A glutamine on one helix of the target, a TetR family transcriptional regulator from Streptococcus, is touched by two loops and the framework of our starting nanobody. Every structure and binding effect described here is a computed prediction, not a measurement.

Target: MSYFEERFQQIYEKFLFSLKIYSYDSSRREACYQDCLGEMDSLFLRHDTHDLFAKKLLDCKNAFQRKVKKAYLGI

Starting nanobody: QVQLVESGGGLVQAGGSLRLSCAASGNIDRLYRMGWYRQTPGSQRELVATIGLSRRTPAGNTNYVDSVKGRFTISGDNAKNTVYLQMSSLKPEDTAVYYCNLENTLSLDDDDDDYWGQGTQVTVSS

Numbering runs sequentially along each chain, with no antibody scheme. The glutamine is the target's Gln34. Substitutions are always in the binder, and each variant is built on and compared with the reference, the best design so far.

Q: Which way does predicted binding move with T50S/E103S/D113L?

A: Upward, and this variant becomes the reference. In CDR2, Ser50 hydrogen bonds to the target's Asp41, which threonine only grazed. In CDR3, position 103 makes no lasting contact before or after, and Leu113 gives up a salt bridge to the target's Lys69. CDR2 also picks up packing against the target's Ser27 and Glu30, so the credit cannot be assigned to one substitution.

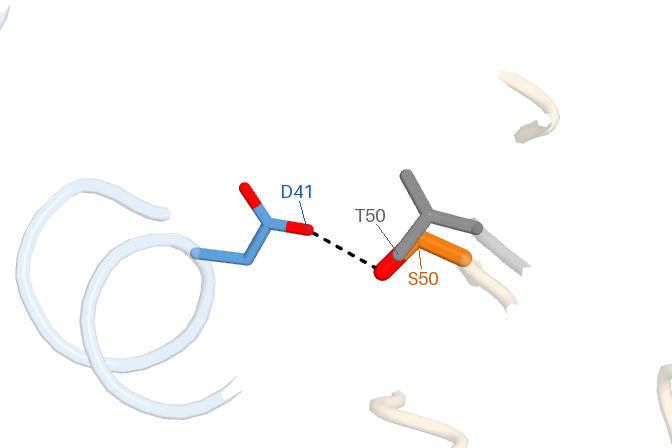
T50S beside the target's Asp41, with the old side chain gray, the new one orange and target residues blue. In every panel, a dashed line is a polar contact in that particular model; the text follows the consensus of the predictions, so the two can differ.

Q: True or false: L31V/G52D makes the nanobody a weaker predicted binder.

A: True, far weaker, so the reference stays. Leu31 in CDR1 had nestled against the target's Glu30, Tyr33, Gln34 and Tyr72, while Gly52 in CDR2 brushed Gln34. The variant has no reliable docked structure. Valine may be too short for the patch, or aspartate may crowd a spot that held no side chain.

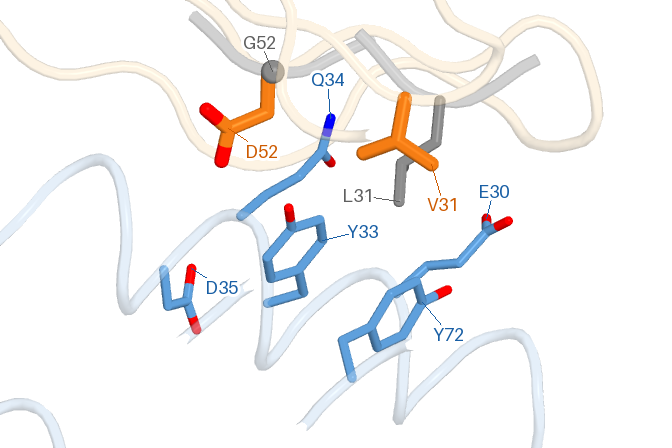
L31V and G52D with the target's Glu30, Tyr33, Gln34, Asp35 and Tyr72.

Q: S54A/R56K/L108F would impair predicted recognition of the target. True?

A: True, severely, and the variant is dropped. In CDR2, Ser54 had hydrogen bonded to the target's Glu30 and Arg56 had formed a salt bridge with it; Leu108 in CDR3 lay against the target's Ile75. Alanine removes a hydroxyl and phenylalanine adds bulk, but with no trustworthy complex the cause stays open.

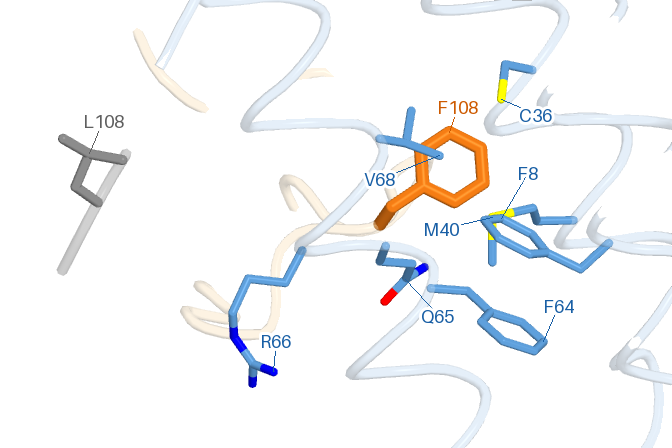
L108F laid onto the earlier design's pose, with target residues including Phe64, Gln65, Arg66 and Val68.

Q: What would you expect S50T/S103R/S107P to do to binding strength, if anything?

A: Strengthen it, by prediction, and this is the new reference. Arg103 reaches where serine did not, hydrogen bonding to the target's Asn62 and Gln65 and packing on Gln65, despite the like charge of nearby Lys61. The restored Thr50 keeps the bond to the target's Asp41 and adds packing. Pro107 retains a backbone hydrogen bond to the target's Lys69 and may stiffen CDR3. Any of these could contribute.

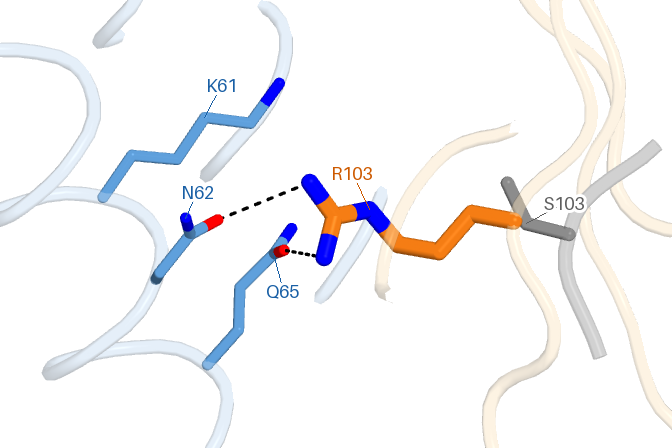
S103R with the target's Lys61, Asn62 and Gln65.

Q: In which direction does R30Y/L31H/R103A shift predicted binding?

A: Sharply downward, so nothing is kept. No dependable binding mode emerges. Tyrosine cannot reproduce Arg30's salt bridge from CDR1 to the target's Glu30, histidine puts a polar ring in Leu31's packing site, and alanine cannot make Arg103's hydrogen bonds. Their separate costs are unknown.

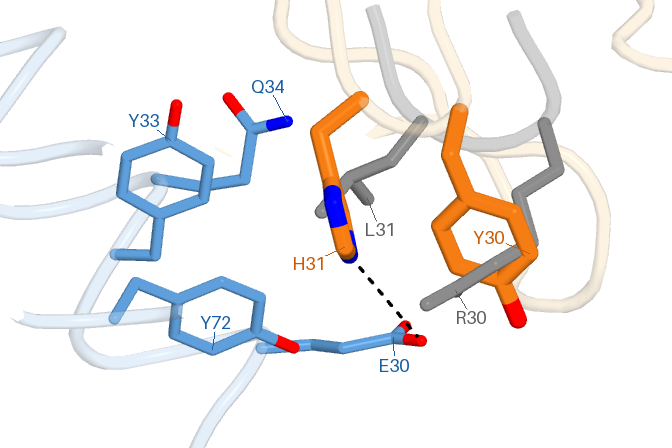
L31H and R30Y with the target's Glu30, Tyr33, Gln34 and Tyr72.

Q: True or false: the model makes R103H/L108W/L113F a weaker binder.

A: True, and the reference holds. His103 keeps the contacts with the target's Gln65 but loses the bond to Asn62. Trp108 leaves the target's Ile75 and only skims Leu73, while Phe113 loses leucine's packing on the target's Asn62. Contacts around the target's Gln34 also rearrange. These rigid rings seem to fit CDR3's surroundings less well than the flexible chains they replace.

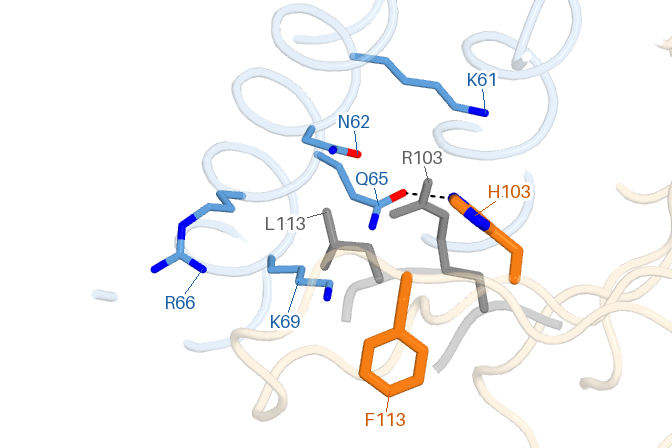
R103H and L113F with the target's Lys61, Asn62, Gln65, Arg66 and Lys69.

Q: T105A/L106K/D110N would impair modelled recognition. True?

A: True, so these CDR3 substitutions are discarded. Thr105 had packed on the target's Tyr33 and Leu37, with a backbone bond to Tyr33; alanine contacts the target's Lys69 instead. Lys106 loses leucine's packing on the target's Tyr72, and Asn110 loses a faint touch on its Arg66. Pro107's bond to Lys69 goes too, suggesting that the loop slips without its nonpolar contacts.

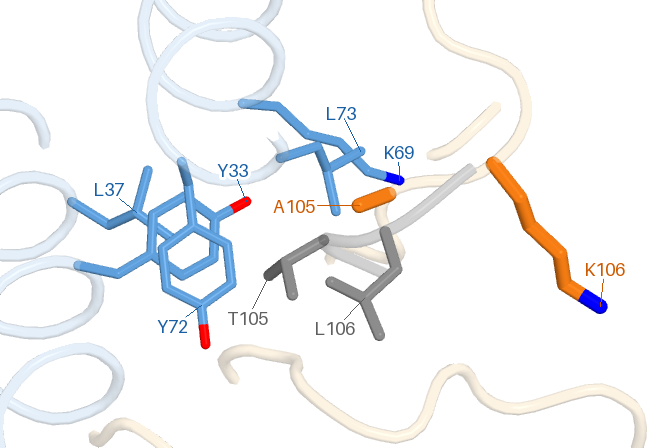
T105A and L106K with the target's Tyr33, Leu37, Lys69, Tyr72 and Leu73.

Q: How would you expect T50H/R103S to affect binding, if at all?

A: It is predicted to weaken greatly, leaving the reference in place. No convincing complex forms. Serine gives up Arg103's reach to the target's Asn62 and Gln65, but an earlier reference docked with Ser103. That casts suspicion on His50, which may be too bulky where threonine and serine both bond to the target's Asp41.

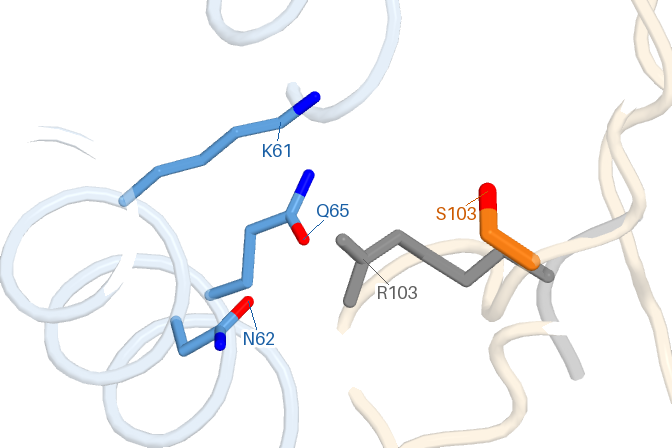
R103S laid onto the earlier design's pose, with the target's Lys61, Asn62 and Gln65.

Q: Does predicted binding rise, fall or hold with S54K/L106D/D114S?

A: It falls, and the variant is set aside. Lys54 turns a light touch on the target's Glu30 into a salt bridge, and Arg103 gains one with the target's Asp41. However, Asp106 loses leucine's packing on the target's Tyr72, Leu31 lets go of the target's Gln34 and Tyr72, and Ser114 in CDR3 loses its slight contacts. The new charge pairs apparently cannot repay the lost packing.

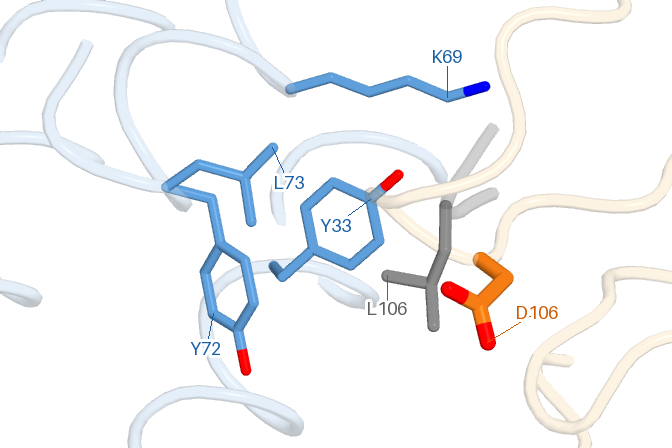
L106D with the target's Tyr33, Lys69, Tyr72 and Leu73.

Q: True or false: L31P/Y32M/L108F weakens computed binding.

A: True, by a wide margin, and the reference is unchanged. The model finds no firm placement. Proline could distort CDR1, where Leu31 packs and Tyr32's backbone bonds to the target's Gln34. Phe108, replacing a leucine against the target's Ile75, has now appeared in two variants that fail to dock, though never alone.

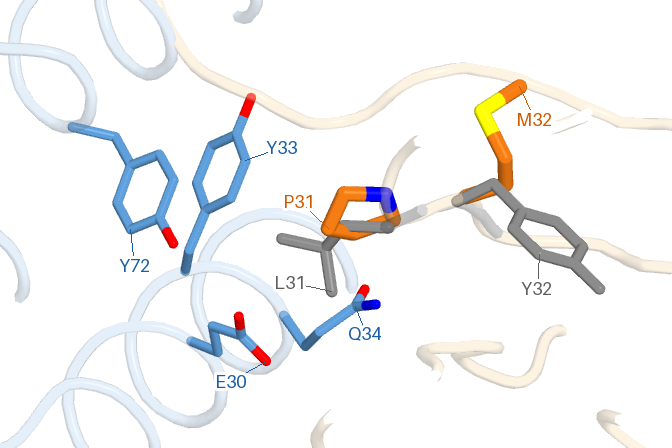
L31P and Y32M laid onto the earlier design's pose, with the target's Glu30, Tyr33, Gln34 and Tyr72.

Q: G52E/L113F would impair predicted recognition. True?

A: True, drastically, so neither is adopted. The complex is too uncertain to read. Phe113 replaces a leucine that packs on the target's Asn62, but it has already appeared in a variant that docks, making Glu52 the likelier problem. As with aspartate, an acid may lack room beside the target's Gln34 or be repelled by nearby acidic residues.

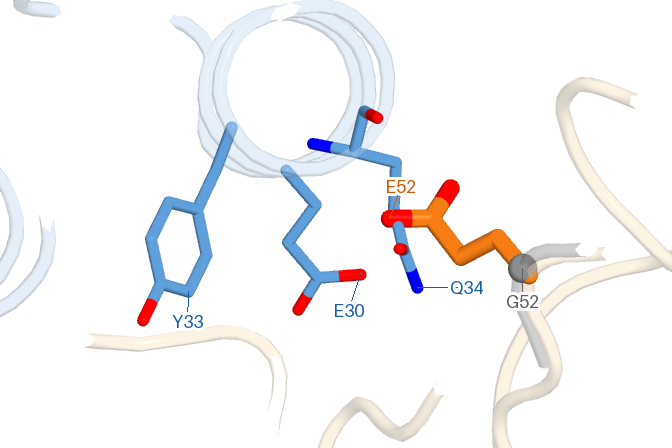
G52E laid onto the earlier design's pose, with the target's Glu30, Tyr33 and Gln34.

Q: What do you expect from Y32E/S54Y in terms of binding strength?

A: A predicted weakening, so we keep the reference. Glu32 preserves the backbone bond to the target's Gln34, and Tyr54 packs on its Glu30 and Gln34, where serine hardly reached. Yet Leu31 loses Gln34, and Thr50 loses its bond to the target's Asp41. Even with a new salt bridge from the binder's Asp29 to the target's Lys69, the added contacts seem to displace better ones.

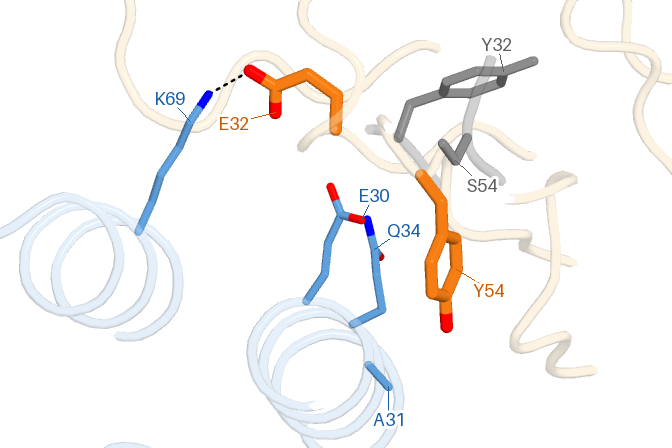
S54Y and Y32E with the target's Glu30, Ala31, Gln34 and Lys69.

Q: Which direction does the binding prediction take for L31Y/R103Y/T105I?

A: Steeply downward, and the variant goes no further. It yields no credible docking. Tyrosine may overfill Leu31's site, Tyr103 replaces the flexible partner of the target's Asn62 and Gln65, and Ile105 adds bulk against the target's Tyr33 and Leu37. These effects cannot be separated.

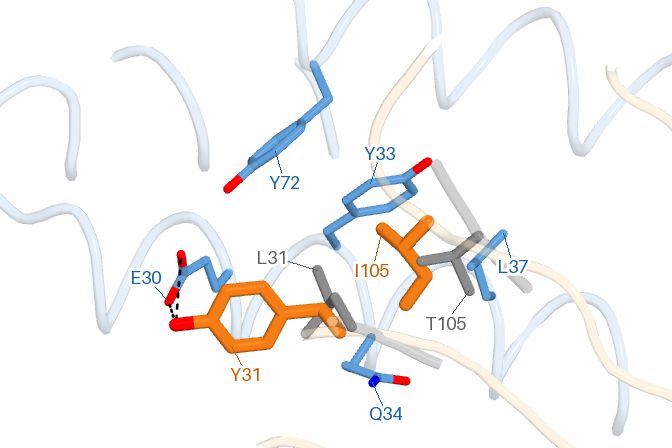
T105I and L31Y with the target's Glu30, Tyr33, Gln34, Leu37 and Tyr72.

Q: True or false: L31W/L53I/R103H gives a weaker predicted binder.

A: True, much weaker, and the reference stands. Again there is no reliable complex. His103 has docked before, which points toward the other two substitutions. Tryptophan may be too large for Leu31's site, and isoleucine's branching could disturb CDR2, where Leu53's backbone bonds to the target's Gln34.

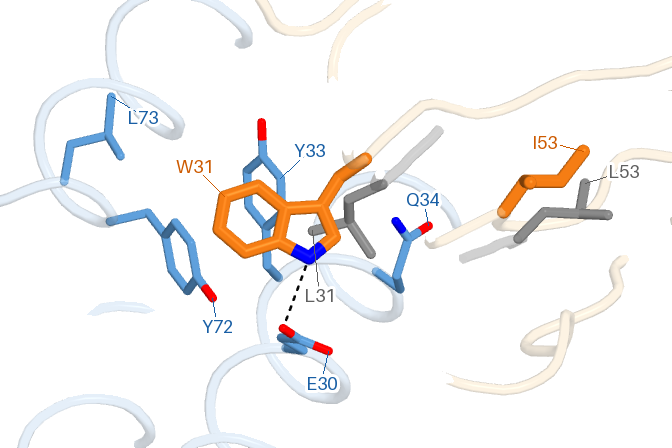
L31W and L53I with the target's Glu30, Tyr33, Gln34, Tyr72 and Leu73.

Q: L31S/L108I/D114E would impair computed recognition. True?

A: True, so it is not carried forward. Ser31 hydrogen bonds to the target's Glu30 and Gln34 but gives up leucine's packing, including that on the target's Tyr33 and Tyr72. Ile108 slips off the target's Ile75, while Glu114 gains a bond to its His47. Arg30's salt bridge and Leu53's backbone bond also vanish. Polar bonds look like a poor exchange for the packing at position 31.

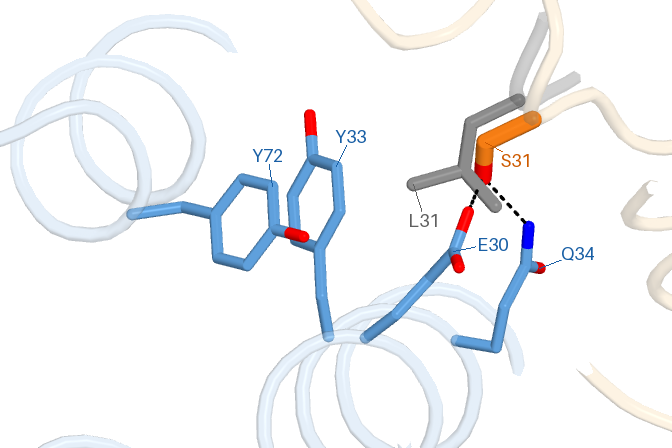
L31S with the target's Glu30, Tyr33, Gln34 and Tyr72.

Q: What, if anything, should L106I/L113A/D114M do to binding?

A: It is predicted to weaken it greatly, and the reference remains. Ile106 packs on the target's Leu73 instead of Tyr72. Ala113 loses the packing on the target's Asn62, and Met114 loses aspartate's light contacts with its His47 and Asn62. CDR3 seems to loosen, though these modest losses do not fully explain so large a drop.

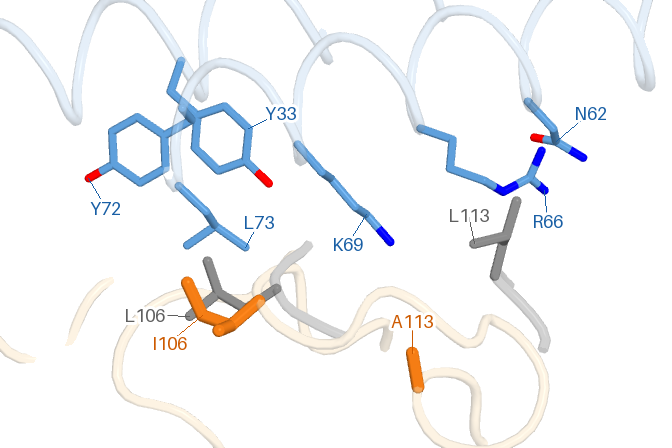
L106I and L113A with the target's Tyr33, Asn62, Arg66, Lys69, Tyr72 and Leu73.

Q: Which way does predicted binding go with L31I/R56K?

A: Upward, making this the reference. Ile31 keeps leucine's packing on the target's Glu30, Tyr33, Gln34 and Tyr72. Lys56 hydrogen bonds to the target's Ser26 and packs on Glu30, whereas Arg56 had no lasting contact in the previous reference. The binder's Thr57 also gains a bond to Glu30, and its Asn104 a backbone bond to the target's Gln65. Neither substitution is tested alone, but Lys56's success here suggests that its companions caused the earlier S54A/R56K/L108F failure.

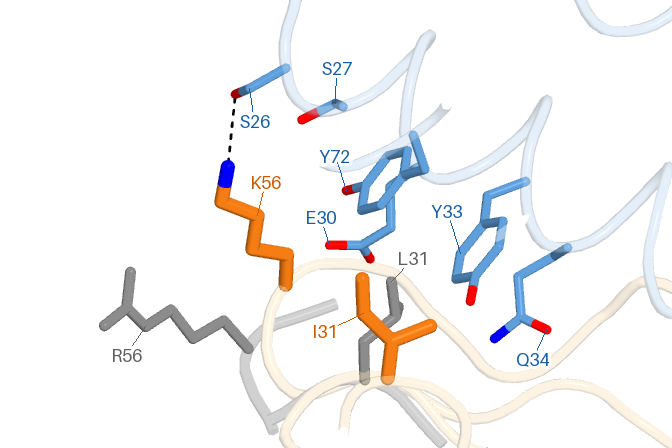
L31I and R56K with the target's Ser26, Ser27, Glu30, Tyr33, Gln34 and Tyr72.

That last variant is the best overall, differing from the start by L31I/R56K/E103R/S107P/D113L. It is predicted to bind far better than the starting nanobody, with moderate confidence in the modelled interface.

Final nanobody: QVQLVESGGGLVQAGGSLRLSCAASGNIDRIYRMGWYRQTPGSQRELVATIGLSRKTPAGNTNYVDSVKGRFTISGDNAKNTVYLQMSSLKPEDTAVYYCNLRNTLPLDDDDLDYWGQGTQVTVSS

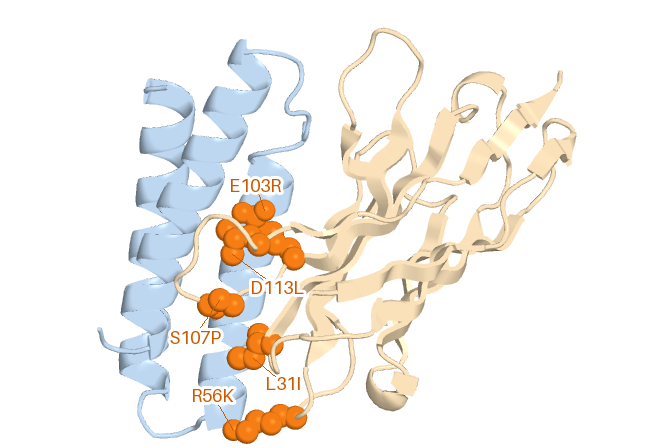
The whole final complex, with the target pale blue, the binder pale orange and side chains that differ from the start as orange spheres.

So what does this target want? The predictions favor a medium aliphatic side chain, leucine or isoleucine, at binder position 31, against the target's Glu30, Tyr33, Gln34 and Tyr72. The backbone at binder positions 32 and 53 holds Gln34, as does the binder's Arg33, which also pairs with the target's Asp41. In CDR2, the favored choices are a small hydroxyl at 50 for Asp41, glycine at 52, and Ser54, Lys56 and Thr57 around the target's Glu30.

In CDR3, the predictions favor a long hydrogen bond donor, arginine, at 103 for the target's Asn62 and Gln65. Thr105 and Leu106 cover the target's Tyr33, Leu37 and Tyr72, supported by Pro107 and leucines at 108 and 113. The binder's framework residues 44 to 47, never varied, hold the target's loop from Leu45 to Asp51.

Since substitutions always came in groups, the cautions are inferences: avoid acids at 52, charges at 106, aromatic rings at 31, 108 and 113, and shrinking the side chain at 31. In these models, an extra salt bridge or hydrogen bond is seldom worth the loss of established packing.